Biochemist: What is the target?

Structural biologist: A type I restriction modification DNA specificity domain-containing protein from Brachyspira aalborgi, possibly just one domain of it. The binder is a nanobody, and its site spans several target loops and neighbouring helices.

Biochemist: Here is the target: MNKIPTKKSGFNPNWQIKTLNEVCDKISAGGDKPDDCSTEKTEENQIPIFSNGIKNKGLCGYTKTPTITKPALTISARGTIGFACMRYESFFSIVRLICVIPNEKLVVLEFLCYALQYIIPQGEGTSVPQLTIPNFKKIEIPNITIEEQEKIGGYLSSIDAEIDNLKKQKELIKEMKRGAMQKLLSGEVRLLE

And the starting nanobody, numbered sequentially rather than by an antibody scheme: QVQLVESGGGLVQAGGSLRLSCAASRRISDFKNVAWFRQAPGKEREFVAKIWTSIDYTTYGDSVKGRFTISRDNAEYLVYLQMDSLKPEDTAVYYCAATDRPTTLSSAPAFEYWGQGTQVTVSS

Predicted structure:
Amino acid sequence: MNKIPTKKSGFNPNWQIKTLNEVCDKISAGGDKPDDCSTEKTEENQIPIFSNGIKNKGLCGYTKTPTITKPALTISARGTIGFACMRYESFFSIVRLICVIPNEKLVVLEFLCYALQYIIPQGEGTSVPQLTIPNFKKIEIPNITIEEQEKIGGYLSSIDAEIDNLKKQKELIKEMKRGAMQKLLSGEVRLLE
Amino acid sequence: QVQLVESGGGLVQAGGSLRLSCAASRRISDFKNVAWFRQAPGKEREFVAKIWTSIDYTTYGDSVKGRFTISRDNAEYLVYLQMDSLKPEDTAVYYCAATDRPTTLSSAPAFEYWGQGTQVTVSS
Repeated sequence: MNKIPTKKSGFNPNWQIKTLNEVCDKISAGGDKPDDCSTEKTEENQIPIFSNGIKNKGLCGYTKTPTITKPALTISARGTIGFACMRYESFFSIVRLICVIPNEKLVVLEFLCYALQYIIPQGEGTSVPQLTIPNFKKIEIPNITIEEQEKIGGYLSSIDAEIDNLKKQKELIKEMKRGAMQKLLSGEVRLLE
Repeated sequence: QVQLVESGGGLVQAGGSLRLSCAASRRISDFKNVAWFRQAPGKEREFVAKIWTSIDYTTYGDSVKGRFTISRDNAEYLVYLQMDSLKPEDTAVYYCAATDRPTTLSSAPAFEYWGQGTQVTVSS
């Protein structure tokens, strides 16, 4: 049996469930890198190309024409398998990157992303099972009301926003420290004159 | 400092139409999402409509779908809410909201910037 292993369901056992196949409008895999692409964003190449992996959330170039034009999820099927990302712009997907367009009447994008992060193992190569489209479609998630999904997705996304803000503050403080070290240890600024 | 200013509210008979405008202090394309919410007396703030700035995508609350249309001025600072087939239940203060963080959420906490609101009253 090649079912993607999930944690023993961490969800409320009284909740009804549905498969990803039942609640998504599209589940597809990224194809080949487009012939006409660039490493930097240009006037002609405005559409991000996403591949697998955590680095830069998979951003690896730009092209002219998207393959996905609705808000979506991407899940890495290569490299760091199971890494899930919310995508809020048109994009082009490559290298078997799993792309999911939810049915908005059945599932909220943010809720779905967090539910998948909660139950899908994330890891490198042989440390986790291969994530194939047929097995991915069979993954089960809670079939709770849109209202409750909105509240769960909203709460978790607000926490992520705070985490991102703290990361920005940390990097700013690190740059301030680097600058101070340069000025004080070079003697450009003297503290006991 | 971001400012949003709604206009176009007023009194209208049931079955009528009204167009609301939201004027922003910066280009609409500089936001990720712009939305309309409404709040009737004694009720919670309710999602009405949302437009994305980076993709051609709009969403609507169930109670207004098919009757209301959100749109924006291509090169400028305005978002519109066209309200058709108005009902007394549409009576509320209408708010323009925006955020720099993209979201598919329809809840008020997902939005960072808010206008002061404009009153719409639909008489029977």

How do they meet?

Structural biologist: All structures and binding effects here are computed, not measured. In CDR2, W52, I55 and Y57 gather around target P71. CDR3 stretches from target Y88 across E110 to E150. Each mutant carries swaps in the nanobody and is compared with the template, the best design so far.

Biochemist: What does T59V/T104R do?

Structural biologist: It scores far below the template, with no reliable docking. T59 only grazes target E104, whereas T104 rests against target P71 and L109 and hydrogen-bonds to E110 through both backbone and side chain. Arginine may be too long there, though the swaps aren't separated.

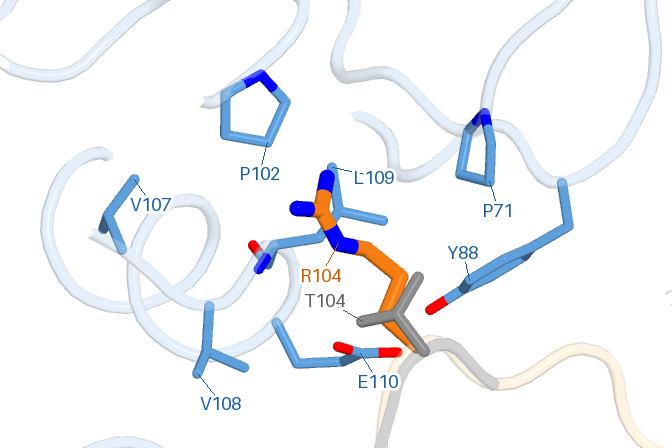
T104R overlaid on the earlier pose near target P71, L109 and E110, with the old side chain gray, the new one orange and target residues blue. Each close-up shows one of several predicted models, with close polar atoms joined by dashes; the text follows the consensus of the predictions, so the two can differ.

Biochemist: And P102M/S106G?

Structural biologist: A much poorer predicted binder, whose placement is uncertain. In the template, P102 leans on target Y88 and the S106 backbone hydrogen-bonds to target E150. Removing proline and adding glycine could each loosen CDR3.

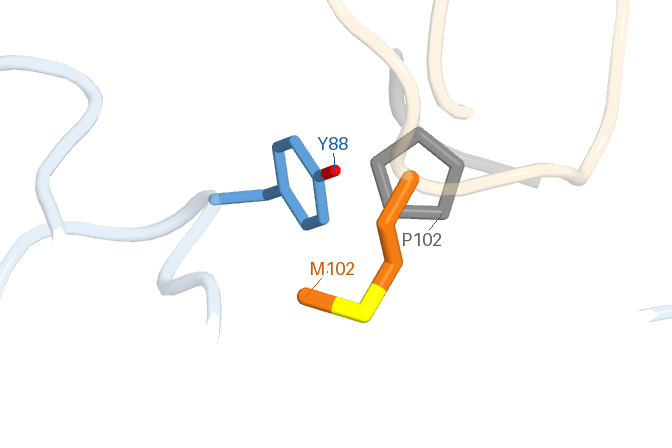
P102M overlaid on the earlier pose beside target Y88.

Biochemist: How about S106T?

Structural biologist: The modelled interaction gets stronger. Threonine keeps the backbone bond to target E150 and also reaches it with its hydroxyl. That bond or the slightly larger side chain may help. This becomes the template.

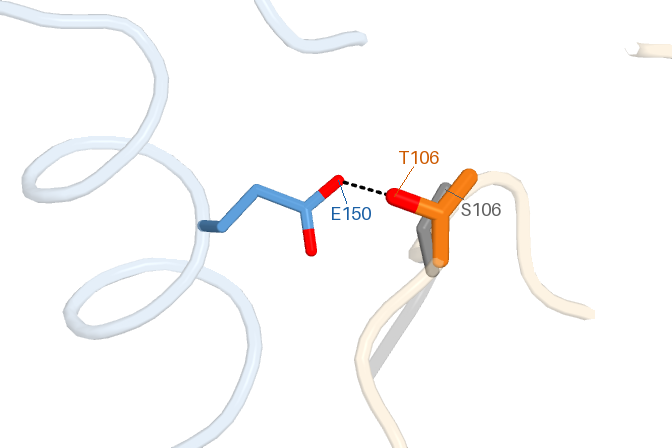
S106T beside target E150.

Biochemist: I55V shortens a CDR2 side chain. What happens?

Structural biologist: It underperforms in silico. Isoleucine lies against target P71, E89 and S90, while valine makes no lasting contact, presumably because it falls short.

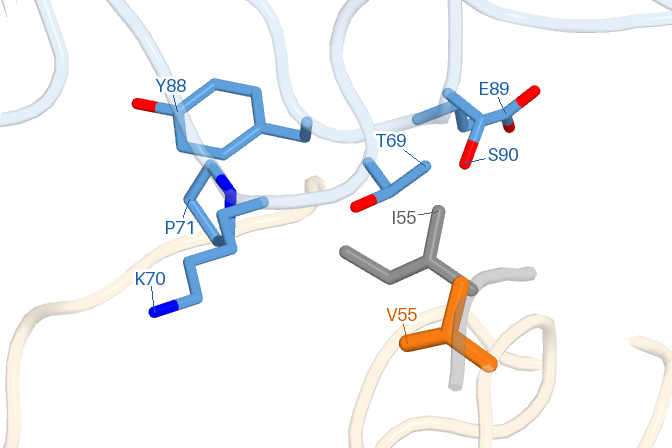
I55V near target P71, E89 and S90.

Biochemist: What about Y57L?

Structural biologist: The modelled interface deteriorates sharply, and no dependable pose emerges. Tyrosine covers target K70 and P71 and hydrogen-bonds to target E104. Leucine offers neither the flat ring nor the hydroxyl, and both may matter.

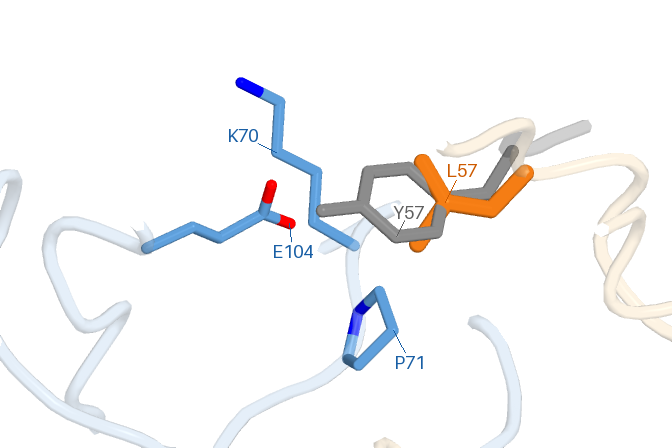
Y57L overlaid on the earlier pose near target K70, P71 and E104.

Biochemist: And T106L?

Structural biologist: It scores level with the template, so threonine stays. Leucine loses the side-chain bond to target E150 but keeps the backbone one. That suggests the hydroxyl is dispensable, and that threonine's advantage over serine may owe something to size.

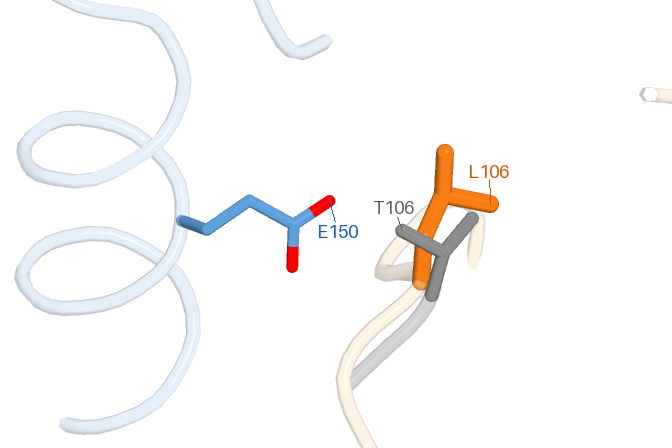
T106L beside target E150.

Biochemist: What comes of T59S?

Structural biologist: The modelled interaction is essentially unchanged, and the swap isn't kept. Either residue just brushes target E104, so the position looks peripheral. Nanobody I55 picks up contact with target Y88, to no evident benefit.

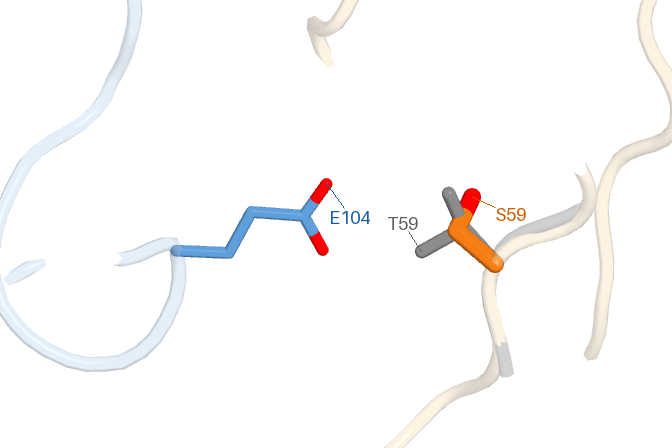
T59S near target E104.

Biochemist: How does P102L/S107T fare?

Structural biologist: It underperforms badly in silico and can't be placed with confidence. The template has P102 against target Y88 and the S107 backbone bonded to target E150. Either swap might distort the loop, and I can't divide the blame.

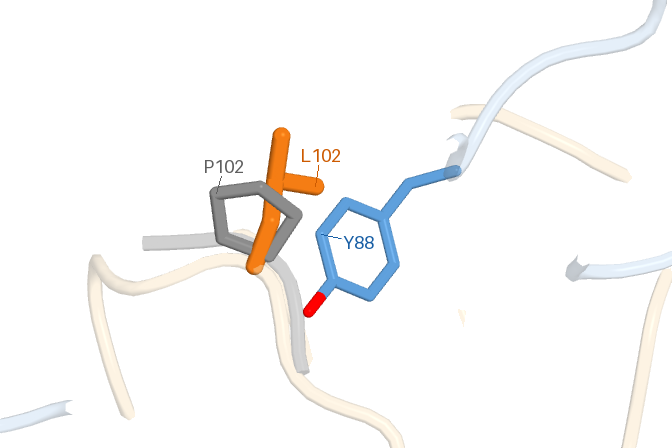
P102L beside target Y88.

Biochemist: And P102W alone?

Structural biologist: That is a poorer predicted binder. Tryptophan still meets target Y88, so the contacts don't explain the drop. Its bulk may be awkward here.

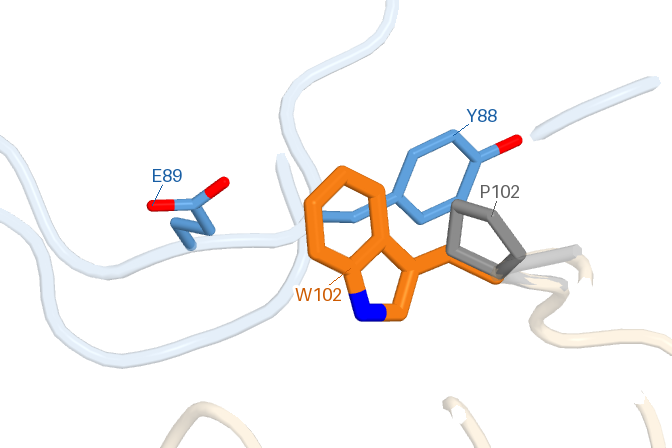
P102W near target Y88 and E89.

Biochemist: What does T104I give?

Structural biologist: A far weaker modelled interaction, without a trustworthy pose. Threonine nestles among target P71, L109 and E110. Isoleucine shares its branching but is larger and has no hydroxyl for the E110 carboxylate.

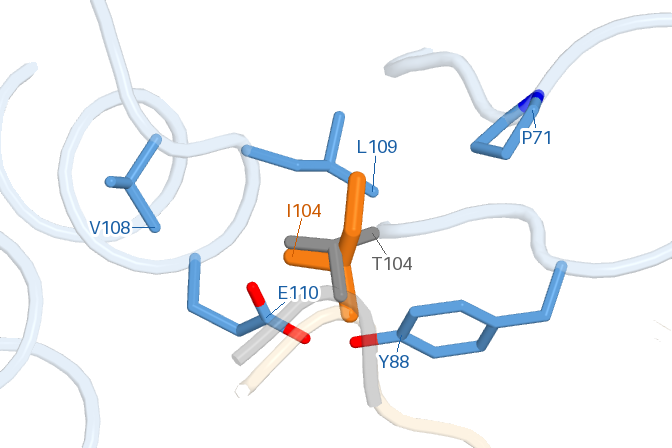
T104I among target P71, L109 and E110.

Biochemist: And T104L, with the branch further out?

Structural biologist: It too scores far below the template and finds no convincing pose. Both hydrophobic replacements fail, as did the mutant containing arginine, so I infer that this spot needs a small side chain that can hydrogen-bond to target E110.

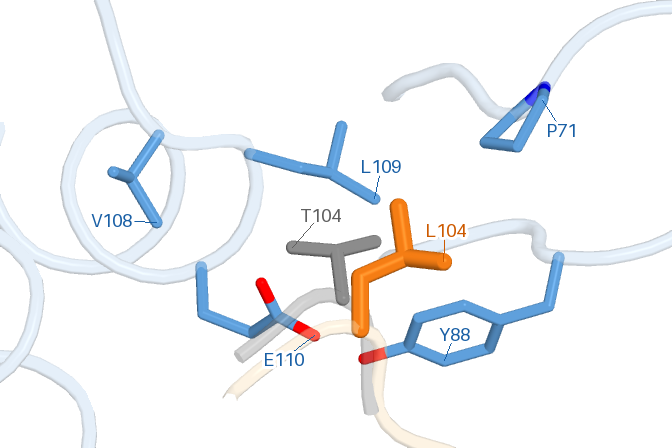
T104L among target P71, L109 and E110.

Biochemist: What about I55H/R101T?

Structural biologist: The modelled interface deteriorates. Histidine only skims target Y88 and E89, giving up isoleucine's close fit, and T101 loses arginine's contact with target A161. Nanobody Y57 also lets go of target K70 and its bond to E104. New contacts, from S54 to target E89 and T104 to target Y88, apparently don't compensate.

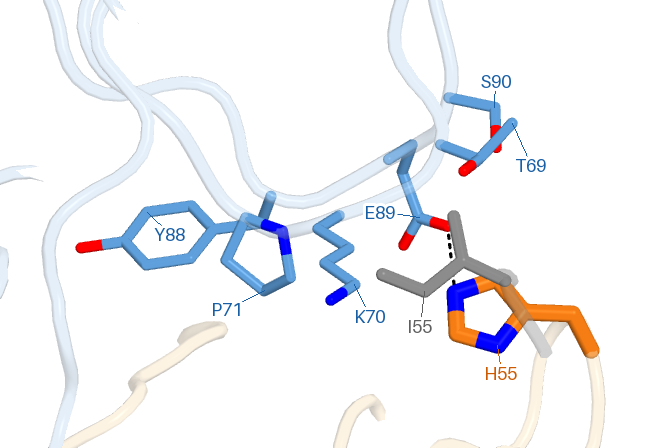
I55H near target P71, Y88, E89 and S90.

Biochemist: How does L105F do?

Structural biologist: It outperforms the template in silico and replaces it. Leucine touches target E110 and E150, and phenylalanine extends that to V108, G153 and G154. Glycines leave a helix surface open, which probably suits a flat ring.

Other contacts shift too. Nanobody D62 gains a salt bridge to target K105, and R101 trades target A161 for a hydrogen bond to S157. The side-chain bond to target E150 passes from T106 to S107, and T103 loses its bond to target E110.

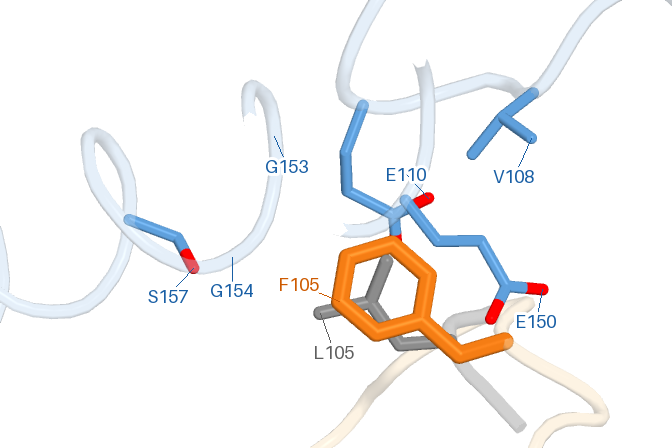
L105F near target V108, E110, E150, G153 and G154.

Biochemist: And F105H/T106Y?

Structural biologist: The modelled interaction gets much weaker, and the docking is unresolved. Histidine puts a smaller, polar ring where phenylalanine covers target V108 and the glycines, while tyrosine might crowd the backbone bond to target E150. Either could be responsible.

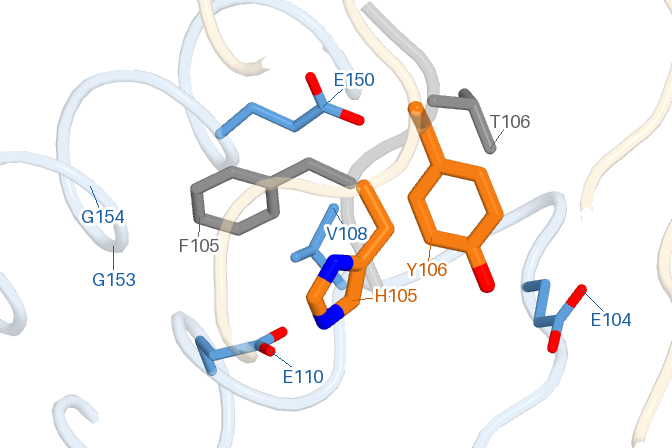
F105H/T106Y overlaid on the earlier pose near target V108, E150, G153 and G154.

Biochemist: What happens with P102R?

Structural biologist: It is about an equal predicted binder, so proline stays. Arginine keeps the contact with target Y88. Nanobody T59 settles against target E104, while R101 loses its bond to target S157. Proline evidently isn't essential, and a flexible chain may fit where tryptophan's rigid ring struggles.

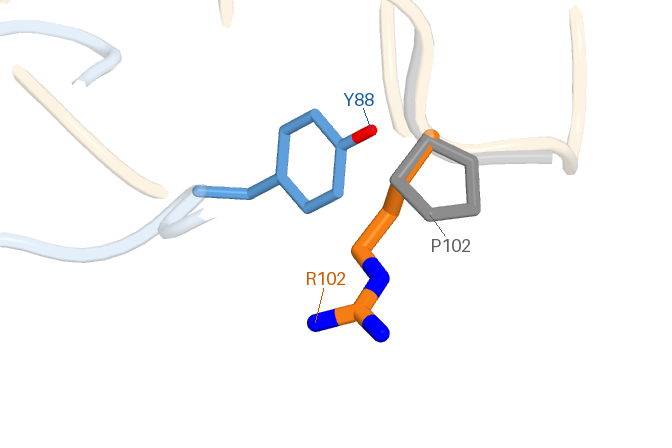
P102R beside target Y88.

Biochemist: And I55T/Y57H?

Structural biologist: It scores below the template. Threonine makes only glancing contacts where isoleucine sits against target K70, P71 and E89. Histidine keeps K70, P71 and the hydrogen bond to target E104, but lies less closely against that glutamate. Nanobody S54 switches its bond from the target's Y88 backbone to E89, and R101 releases target S157. Weaker packing at 55 would echo I55V, though neither swap is isolated.

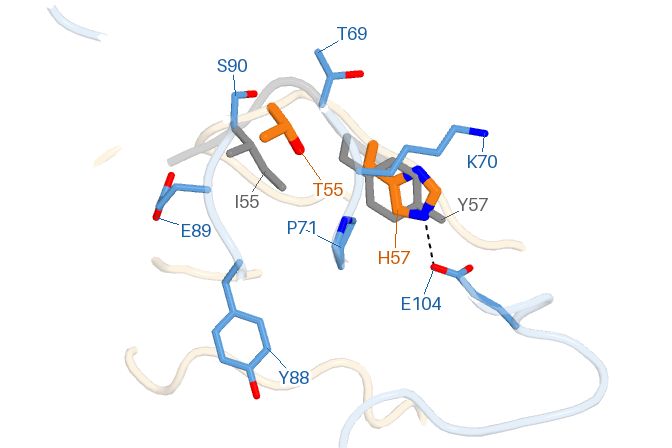
I55T/Y57H near target K70, P71, E89 and E104.

Biochemist: What does W52I/T103S do?

Structural biologist: The modelled interface improves greatly, making this the template. The contacts don't readily explain it. Tryptophan lies against target P71 and Y88, yet isoleucine only grazes P71, and either residue at 103 just brushes target Y88 and E110. Nanobody R101 gains contact with target S158, and D62 loses its salt bridge. Less bulk may let the loops settle, but neither swap can take the credit alone.

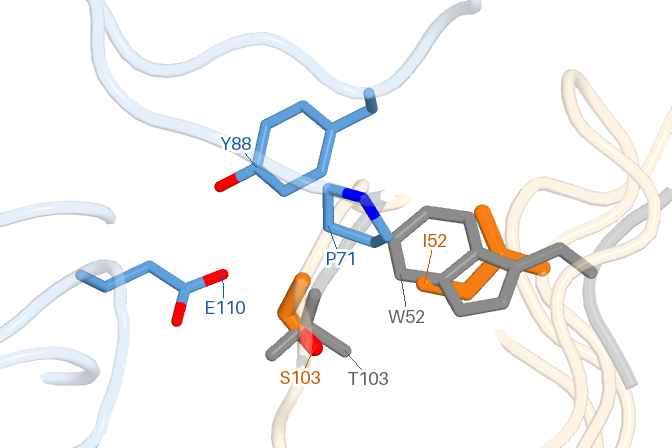
W52I/T103S near target P71, Y88 and E110.

Biochemist: And Y57E?

Structural biologist: It is a far poorer predicted binder. Glutamate keeps contact with target P71 but loses K70 and E104, hydrogen bond included, and nanobody I55 slips off target T69. As with leucine, the ring and hydroxyl are gone, and the negative charge may also repel target E104.

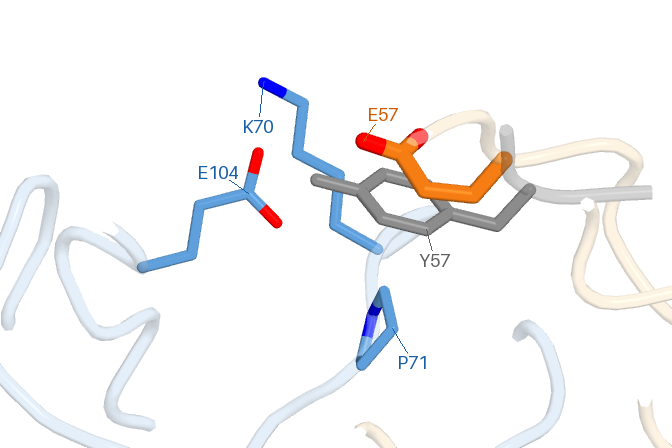
Y57E near target K70, P71 and E104.

Biochemist: Which design is best overall?

Structural biologist: The one carrying W52I/T103S/L105F/S106T. It scores far above the starting nanobody, with a confidently predicted interface. Its sequence is: QVQLVESGGGLVQAGGSLRLSCAASRRISDFKNVAWFRQAPGKEREFVAKIITSIDYTTYGDSVKGRFTISRDNAEYLVYLQMDSLKPEDTAVYYCAATDRPSTFTSAPAFEYWGQGTQVTVSS

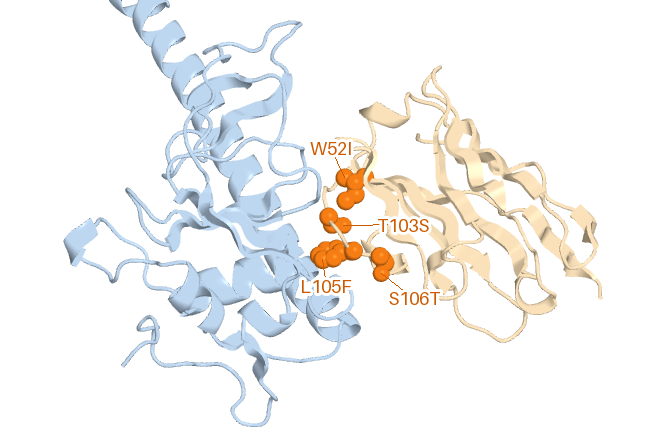
The final complex, with the target pale blue, the nanobody pale orange and side chains that differ from the start as orange spheres.

Biochemist: So what does this target want from a binder?

Structural biologist: In CDR3, the predictions favor small, hydroxyl-bearing threonine at 104, bonded to target E110, and phenylalanine at 105, covering target V108, G153 and G154. The backbone at 106 and 107 holds target E150, with threonine or leucine acceptable at 106. Proline or arginine at 102 meets target Y88, and R101 reaches target S158.

In CDR2, they favor tyrosine at 57, spanning target K70, P71 and E104, and isoleucine at 55, long enough to reach target E89 and S90. S54 bonds to the backbone of target Y88. The smaller residues at 52 and 103 are supported only as a pair.

They argue against larger hydrophobic residues at 104, leucine or glutamate at 57, a shorter side chain at 55 and tryptophan at 102.